# A nanobody interface on 4a-hydroxytetrahydrobiopterin dehydratase

The surface of 4a-hydroxytetrahydrobiopterin dehydratase covered by the binder consisted of exposed β-strands and their adjoining loops, where a small hydrophobic patch lay beside a mixture of acidic and basic side chains. The binder was a nanobody of 114 residues. Nothing here was measured: all structures and effects on binding were predicted.

Target sequence: MAASDRPAALTPEDAYRALKAHPAWIVERDRIHRDLRFGSFTAAMEFVNRVAAVAESVGHHPNVRLHEWCFVELEIYSHVSGGLTARDVELATAIDAIIDERPPT

Starting nanobody: DVQLQESGGGLVQAGGSLRLSCAASGSIDRFDSMGWWRQAPGKEREFVARITASGRKRLADSVKGRFTISIDSAENTLALQMNRLKPEDTAVYYCFAVTKDQYWGQGTQVTVSS

Modelled complex:
Amino acid sequence: MAASDRPAALTPEDAYRALKAHPAWIVERDRIHRDLRFGSFTAAMEFVNRVAAVAESVGHHPNVRLHEWCFVELEIYSHVSGGLTARDVELATAIDAIIDERPPT
Amino acid sequence: DVQLQESGGGLVQAGGSLRLSCAASGSIDRFDSMGWWRQAPGKEREFVARITASGRKRLADSVKGRFTISIDSAENTLALQMNRLKPEDTAVYYCFAVTKDQYWGQGTQVTVSS
């Protein structure tokens, strides 16, 4: 049984390992990124609003960039740790749950 | 079934240049982002560069100013131009592409001799 996650900085390898279940998130040293494309501005905005609700619930917030009407970029990191933390992975997991709820087509 | 195939690796003297290419099966336009990672012997894999479907580019601090990432949609390829190479750039370079999942190429060896 793996040790429980703690709110301390993860090594890059531990962050990569923790994110194996979330392969659409790209680990970039002390930050993780998810890039998405939507079919309409309304769909992109709806997604951003759902991400906001999840971020409030988790108590951890991503940087969000909606641009070119249909592209959303998410960036997650932790200020106080000097690296990625279990809270970053928790937020990425919750955001992926939103994405997975969308109809498969 | 996403297939990624790297090319362009090899041996080069320090200060030299190489251009890596990554060919993708099917349209490269379907990906939300593409990029390059590298892994030196005995080290953790390391992010090198990525480019998003919107054309936004990000490069690791260690390669900024020396490496350039690009997509050629007409050629359906991703490229990494590597200039002013250093021995610490020696690694296997992997192409990756992302949608809901991550897809990886087999890697291409880059060796920079002093």
């Amino acid at each position: 049984m793996a040790a429980s996650d703690r709110p301390a900085a993860l090594t890059p390898e531990d962050a990569y390992r923790a994110l194996k279940a979330h392969p659409a998130w790209i680990v970039e040293r002390d930050r993780i990124h998810r890039d998405l494309r939507f079919g309409s501005f309304t769909a992109a905005m709806e997604f951003v609003n759902r991400v906001a609700a999840v971020a409030e619930s988790v108590g951890h917030h991503p940087n969000v960039r909606l641009h070119e009407w249909c592209f959303v970029e998410l960036e997650i990191y932790s200020h106080v740790s000097g690296g990625l933390t279990a809270r970053d992975v928790e937020l990425a997991t919750a955001i992926d749950a939103i994405i997975d709820e969308r109809p498969p087509t | 079934d996403v297939q990624l195939q790297e090319s362009g690796g090899g041996l080069v003297q320090a200060g030299g240049s190489l251009r890596l290419s990554c060919a993708a099966s099917g349209s490269i336009d379907r990906f939300d982002s593409m990029g390059w990672w590298r892994q030196a012997p005995g080290k953790e894999r390391e992010f090198v560069a990525r480019i998003t479907a919107s054309g936004r580019k990000r490069l690791a601090d260690s390669v900024k100013g020396r490496f350039t990432i690009s997509i050629d949609s007409a050629e359906n390829t991703l490229a990494l131009q590597m200039n002013r190479l250093k021995p610490e750039d020696t690694a296997v370079y992997y192409c990756f592409a992302v949608t809901k999942d991550q897809y990886w190429g087999q890697g291409t060896q880059v060796t920079v001799s002093s």

Residues were numbered sequentially along each chain, without an antibody numbering scheme. Initially, CDR1 lay against target Asp35 and Arg37, CDR2 reached across the strands from Ile26 to Glu73, and CDR3 covered Pro23 to Ile26. The binder's framework added contacts through Trp37 and Phe47. Each design made one change to the best design so far and was compared with it.

## The Pro23 loop and the exposed strands

With Asp101Lys in CDR3, the binder was predicted to bind about as tightly as before. The aspartate had only grazed target Pro23, whereas the lysine rested against it. Neither the closer contact nor the reversed charge seemed to matter much, and the starting design was retained.

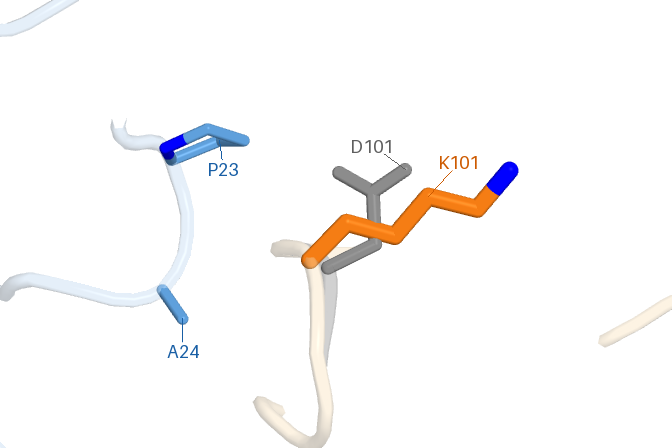
Asp101Lys beside target Pro23 and Ala24, with the old side chain in gray, the new one in orange and target residues in blue. Dashes in these pictures mark polar contacts in a single prediction; the text follows the consensus of the predictions, so the two can differ.

When Ser33Glu was introduced into CDR1, predicted affinity fell. The serine had made marginal contact with target Ile26 and Asp35. The glutamate formed a salt bridge with target Arg34 and a hydrogen bond to the Asp35 backbone, but also approached that residue's negative charge. Binder Arg50 meanwhile lost its contacts with target Glu28 and His33. Repulsion and rearrangement probably outweighed the new salt bridges here and elsewhere, and the change was dropped.

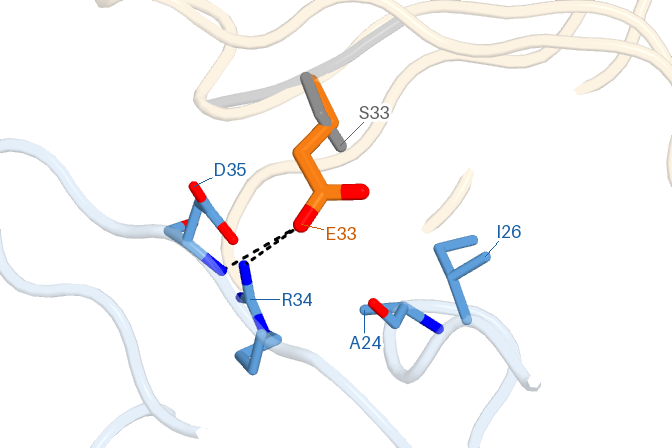
Ser33Glu with target Ala24, Ile26, Arg34 and Asp35, the old binder superimposed on the new pose.

Ser54Met, in CDR2, was computed to be detrimental and was not kept. The methionine preserved the serine's contact with target Phe71 and reached Glu68. However, binder Phe47 and Arg50 lost target Glu28, and Arg50 also lost His33, suggesting that the long side chain was accommodated by shifting the binder.

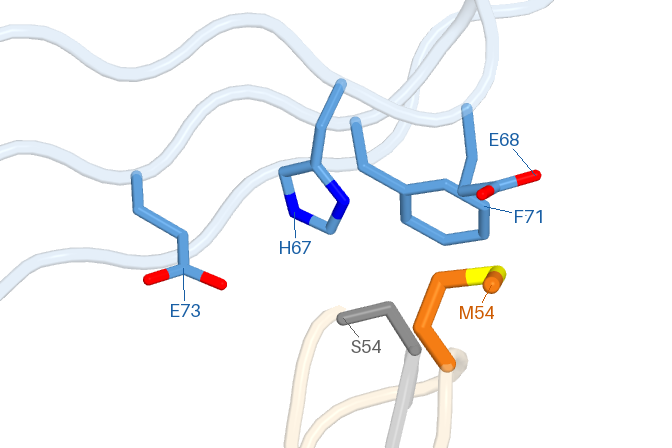
Ser54Met with target His67, Glu68, Phe71 and Glu73.

With Lys100Asn in CDR3, the binder was predicted to bind more tightly. A salt bridge to target Asp100 gave way to a hydrogen bond with target Arg34. In CDR1, Asp32 gained a salt bridge to target Arg37, and Ser33 a hydrogen bond to target Asp35. A short, neutral amide may have suited the vicinity of Arg34 better than another positive charge. This became the best design so far.

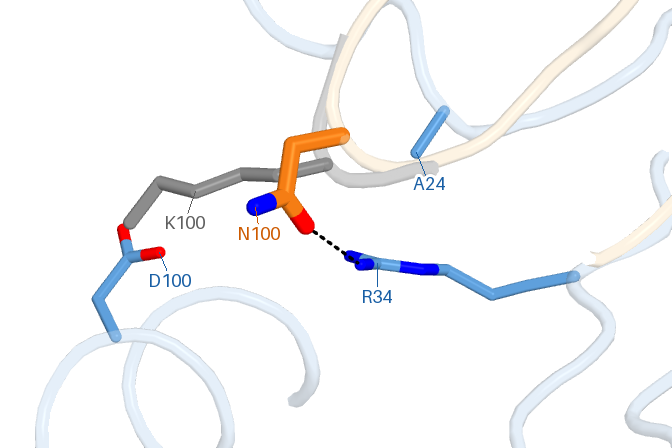
Lys100Asn with target Ala24, Arg34 and Asp100.

When Val98Met was introduced into CDR3, predicted affinity fell sharply. The valine had lain against both Ala24 and Ile26 of the target, but the methionine kept only Ala24, and CDR1 contacts were rearranged. The compact, branched valine apparently fitted this hydrophobic patch better, and it was retained.

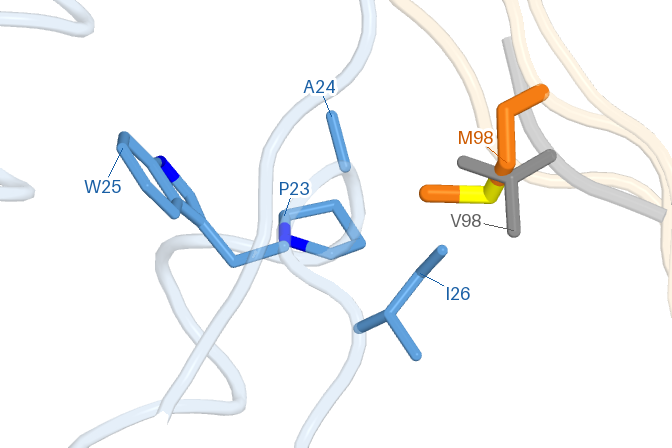
Val98Met with target Pro23, Ala24, Trp25 and Ile26.

The computed effect of Asp101Thr was negligible, so the aspartate stayed. In this background both side chains packed against target Pro23, a contact that seemed not to need a negative charge.

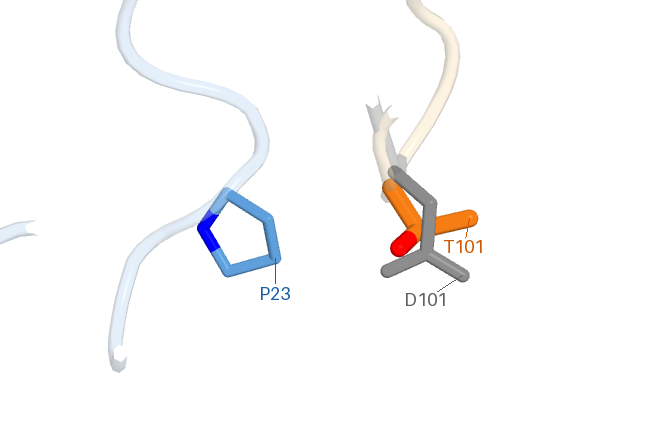
Asp101Thr beside target Pro23.

## Around target Asp35 and Arg37

With Thr52Asn in CDR2, modelled binding became tighter. The threonine had scarcely reached target Asp35 and Glu73, whereas the asparagine hydrogen-bonded to both and packed against Asp35. Its amide extends farther than a threonine hydroxyl, which probably let it link the two acidic residues. The change was carried forward alongside Lys100Asn.

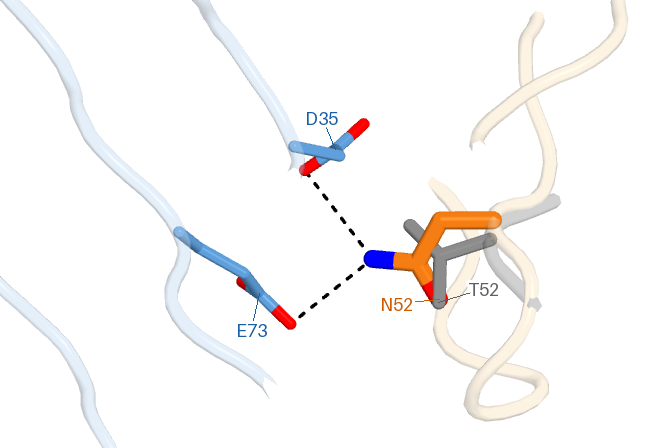
Thr52Asn with target Asp35 and Glu73.

When Asp32Gly was introduced into CDR1, predicted affinity dropped steeply. The salt bridge to target Arg37 disappeared, as did most of the packing against Asp35. The losses spread to the hydrogen bonds from binder Phe31 to target Arg37 and from binder Asn52 to target Asp35, and to the contact of binder Phe47 with target Ile26. The aspartate, which was kept, may have both anchored the loop and limited its flexibility.

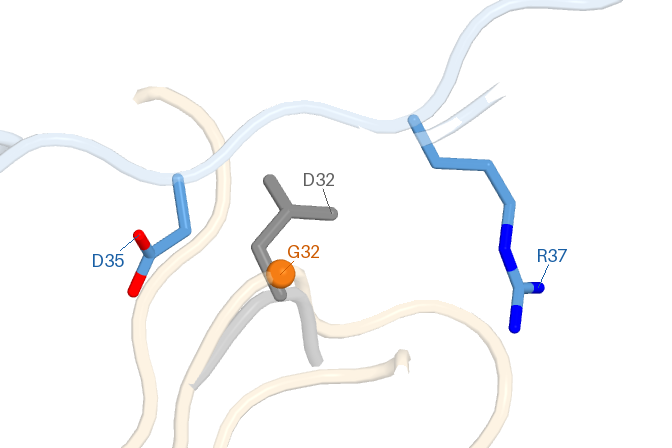
Asp32Gly with target Asp35 and Arg37.

Asp29Lys, also in CDR1, was predicted to be inconsequential and was not adopted. Both residues hydrogen-bonded to target Arg37 through the backbone, which plausibly explained the indifference to side-chain charge.

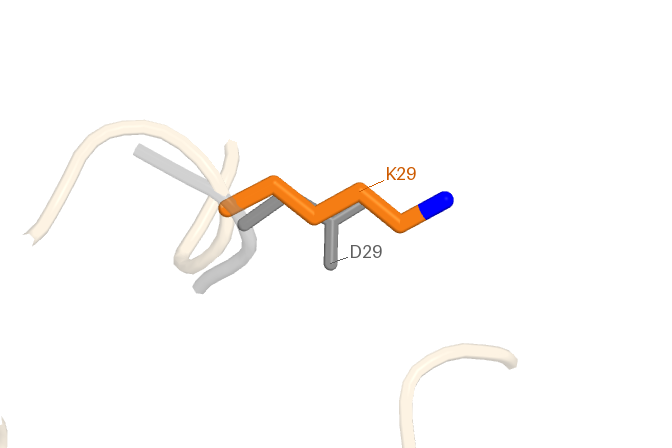
Asp29Lys, with no target residue close enough to be drawn.

With Asn52Arg, the binder was expected to hold the target about as tightly. The arginine replaced the hydrogen bonds to target Asp35 and Glu73 with salt bridges and packed against both. Elsewhere, CDR3 gained contacts, while binder Phe47 lost target Ile26 and binder Ser54 lost its hydrogen bond to target His67. Either an amide or a guanidinium group seemed able to serve the acidic pair, and the asparagine remained.

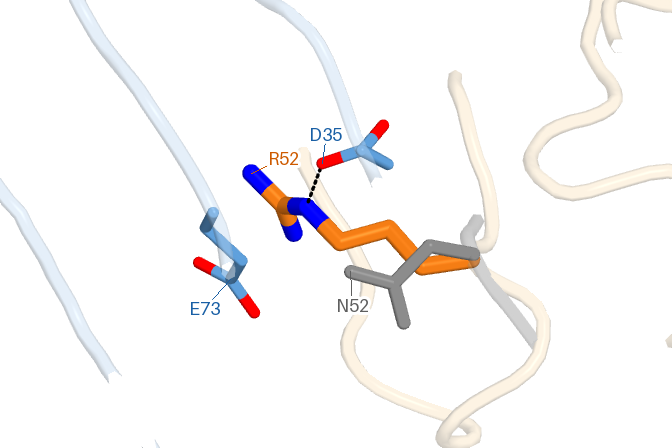
Asn52Arg with target Asp35 and Glu73.

## The flanking loops and neighbouring strands

When Gln102Val was introduced into CDR3, predicted affinity held steady. The valine gave up the glutamine's hydrogen bond to the backbone of target Pro23 but packed against both Pro23 and Ala24, while CDR1 exchanged several polar contacts. Gains and losses appeared to balance, and the change was not carried forward.

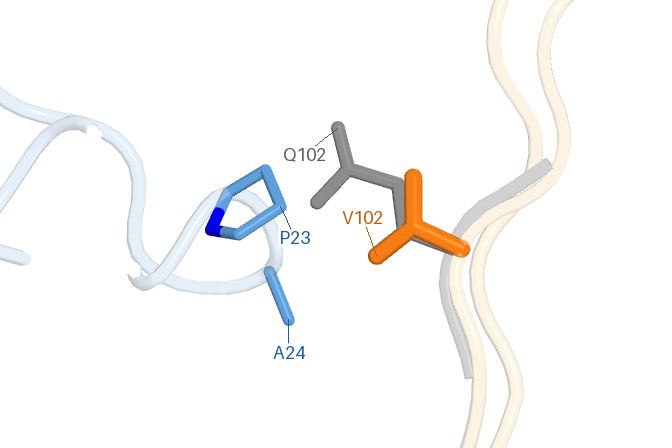
Gln102Val with target Pro23 and Ala24, the old binder superimposed on the new pose.

Ser54Thr was computed to be beneficial. The serine had hydrogen-bonded to target His67 and touched Phe71, whereas the threonine nestled against His67, Glu68 and Phe71. Binder Arg50 gained packing with target Glu28, although it and binder Ser33 lost polar contacts with target Asp35. One added methyl group probably filled this space without the displacement suggested for methionine. The change joined the best design so far.

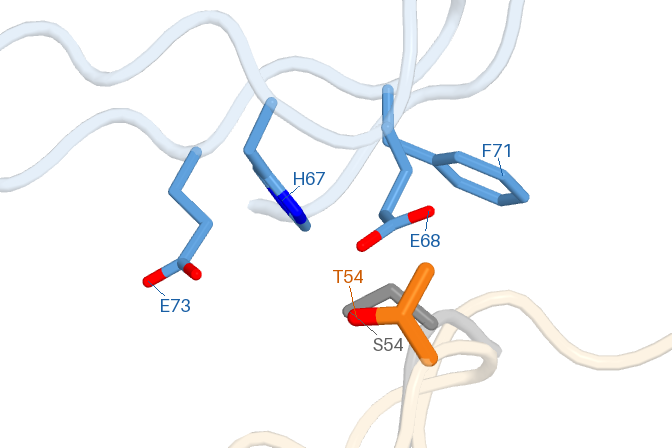
Ser54Thr with target His67, Glu68, Phe71 and Glu73.

With Thr99Leu in CDR3, modelled binding was essentially unchanged. Neither residue did more than brush target Ala24 and Arg34, so the extra hydrophobic surface apparently found no partner. The threonine was kept.

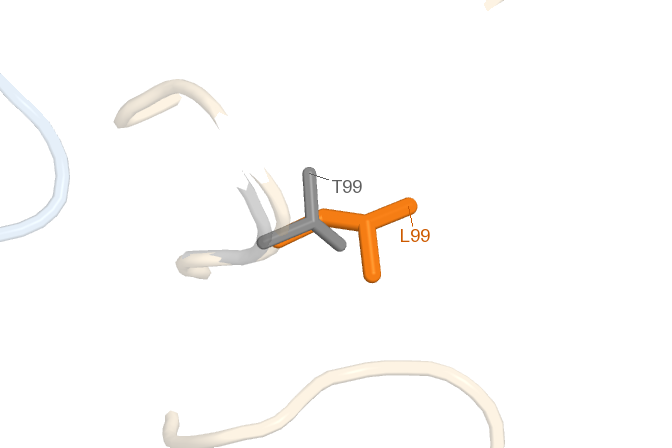
Thr99Leu, with no target residue near enough to be shown.

When Ala53Val was introduced into CDR2, predicted affinity stayed level, and the alanine remained. The valine made fuller contact with target Arg37 and Phe71, which the alanine had only skimmed. The contacts did not explain why this brought no benefit.

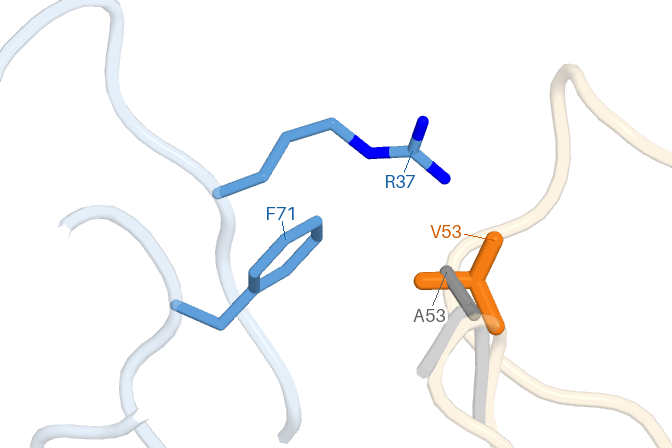
Ala53Val with target Arg37 and Phe71.

Arg30Gln, in CDR1, had little computed effect and was set aside. The arginine had made glancing contact with target Arg37, and the glutamine had no consistent partner, suggesting that this side chain contributed little.

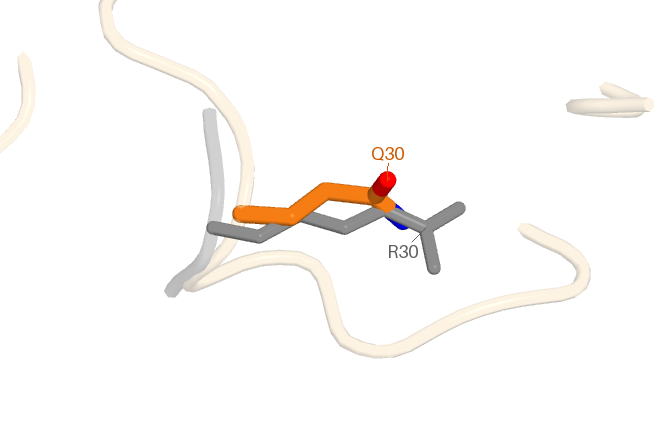
Arg30Gln, with no target residue close enough to be drawn.

With Arg56Tyr in CDR2, the binder was predicted to bind far less tightly. The arginine had formed a salt bridge with target Glu73 and lain against Arg65, His67 and Glu73, despite the like charge of Arg65. The tyrosine variant could not be placed reliably on the target, so loss of the salt bridge was only a plausible cause. The arginine was retained.

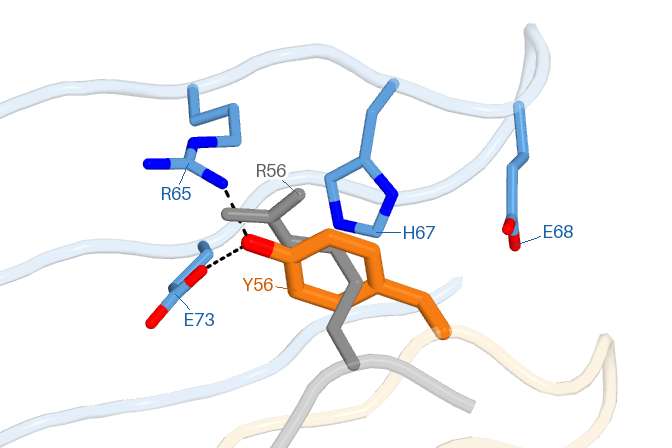
Arg56Tyr with target Arg65, His67, Glu68 and Glu73.

When Asp101Gly was introduced, predicted affinity fell markedly, and the change was discarded. Contact with target Pro23 nearly vanished, and binder Arg58 lost its packing against target Arg31, although binder Ala53 gained contact with target Phe71. Since lysine and threonine had been tolerated in earlier backgrounds, the penalty probably reflected the absence of a side chain and a looser CDR3 more than the loss of charge.

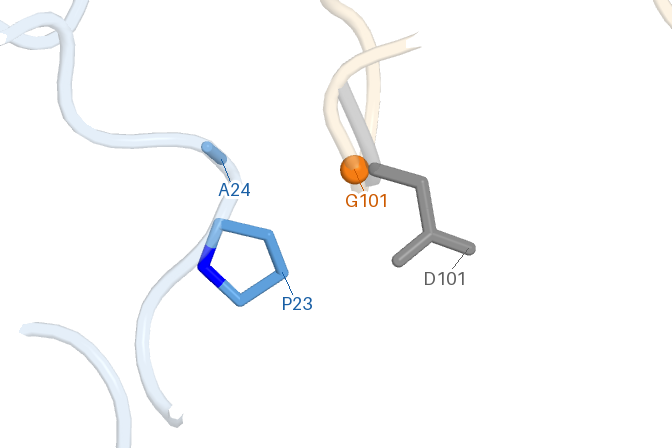
Asp101Gly with target Pro23 and Ala24.

## The interface as a whole

The best design overall was Thr52Asn/Ser54Thr/Lys100Asn. It was predicted to bind far better than the starting nanobody, and its interface was modelled with confidence.

Final nanobody: DVQLQESGGGLVQAGGSLRLSCAASGSIDRFDSMGWWRQAPGKEREFVARINATGRKRLADSVKGRFTISIDSAENTLALQMNRLKPEDTAVYYCFAVTNDQYWGQGTQVTVSS

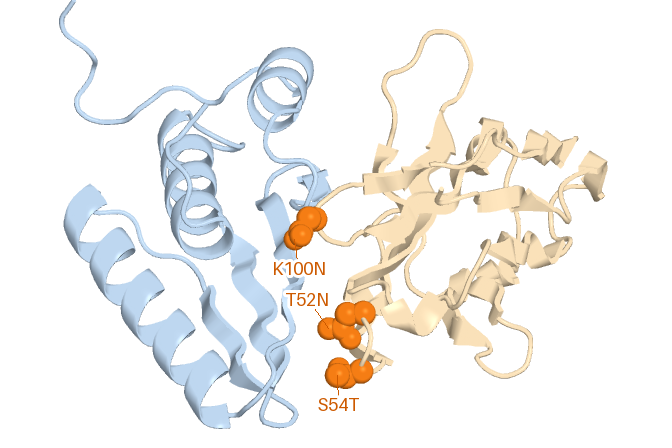
The final complex, with the target in pale blue, the binder in pale orange and the side chains that differ from the start as orange spheres.

The predictions favored a binder that covered target Ala24, Ile26 and Val27 with hydrophobic residues and met the surrounding charges with polar ones. Binder Trp37, Phe47, Phe96 and Val98 supplied that cover, while Arg50 and Arg58 paired with target Glu28. Of these, only position 98 was varied, and compact valine was strongly preferred to methionine.

On the charged strands, the favored binder residues were an aspartate at 32 facing target Arg37, an arginine at 56 facing Glu73, a neutral amide at 100 facing Arg34, and at 52 a hydrogen-bond donor, asparagine or arginine, able to reach both Asp35 and Glu73. By the target's loops, position 54 was best served by a small branched threonine against His67, Glu68 and Phe71, and position 101 by a side chain, of no particular charge, against Pro23. Binder positions 29, 30, 53, 99 and 102 each tolerated the one alternative tried.

The predictions argued against glycine at 32 or 101, methionine at 54 or 98, tyrosine at 56, and glutamate at 33 beside target Asp35. Added contacts alone were no guarantee of tighter predicted binding, and the gains came from modest polar side chains that appeared to fit the space available.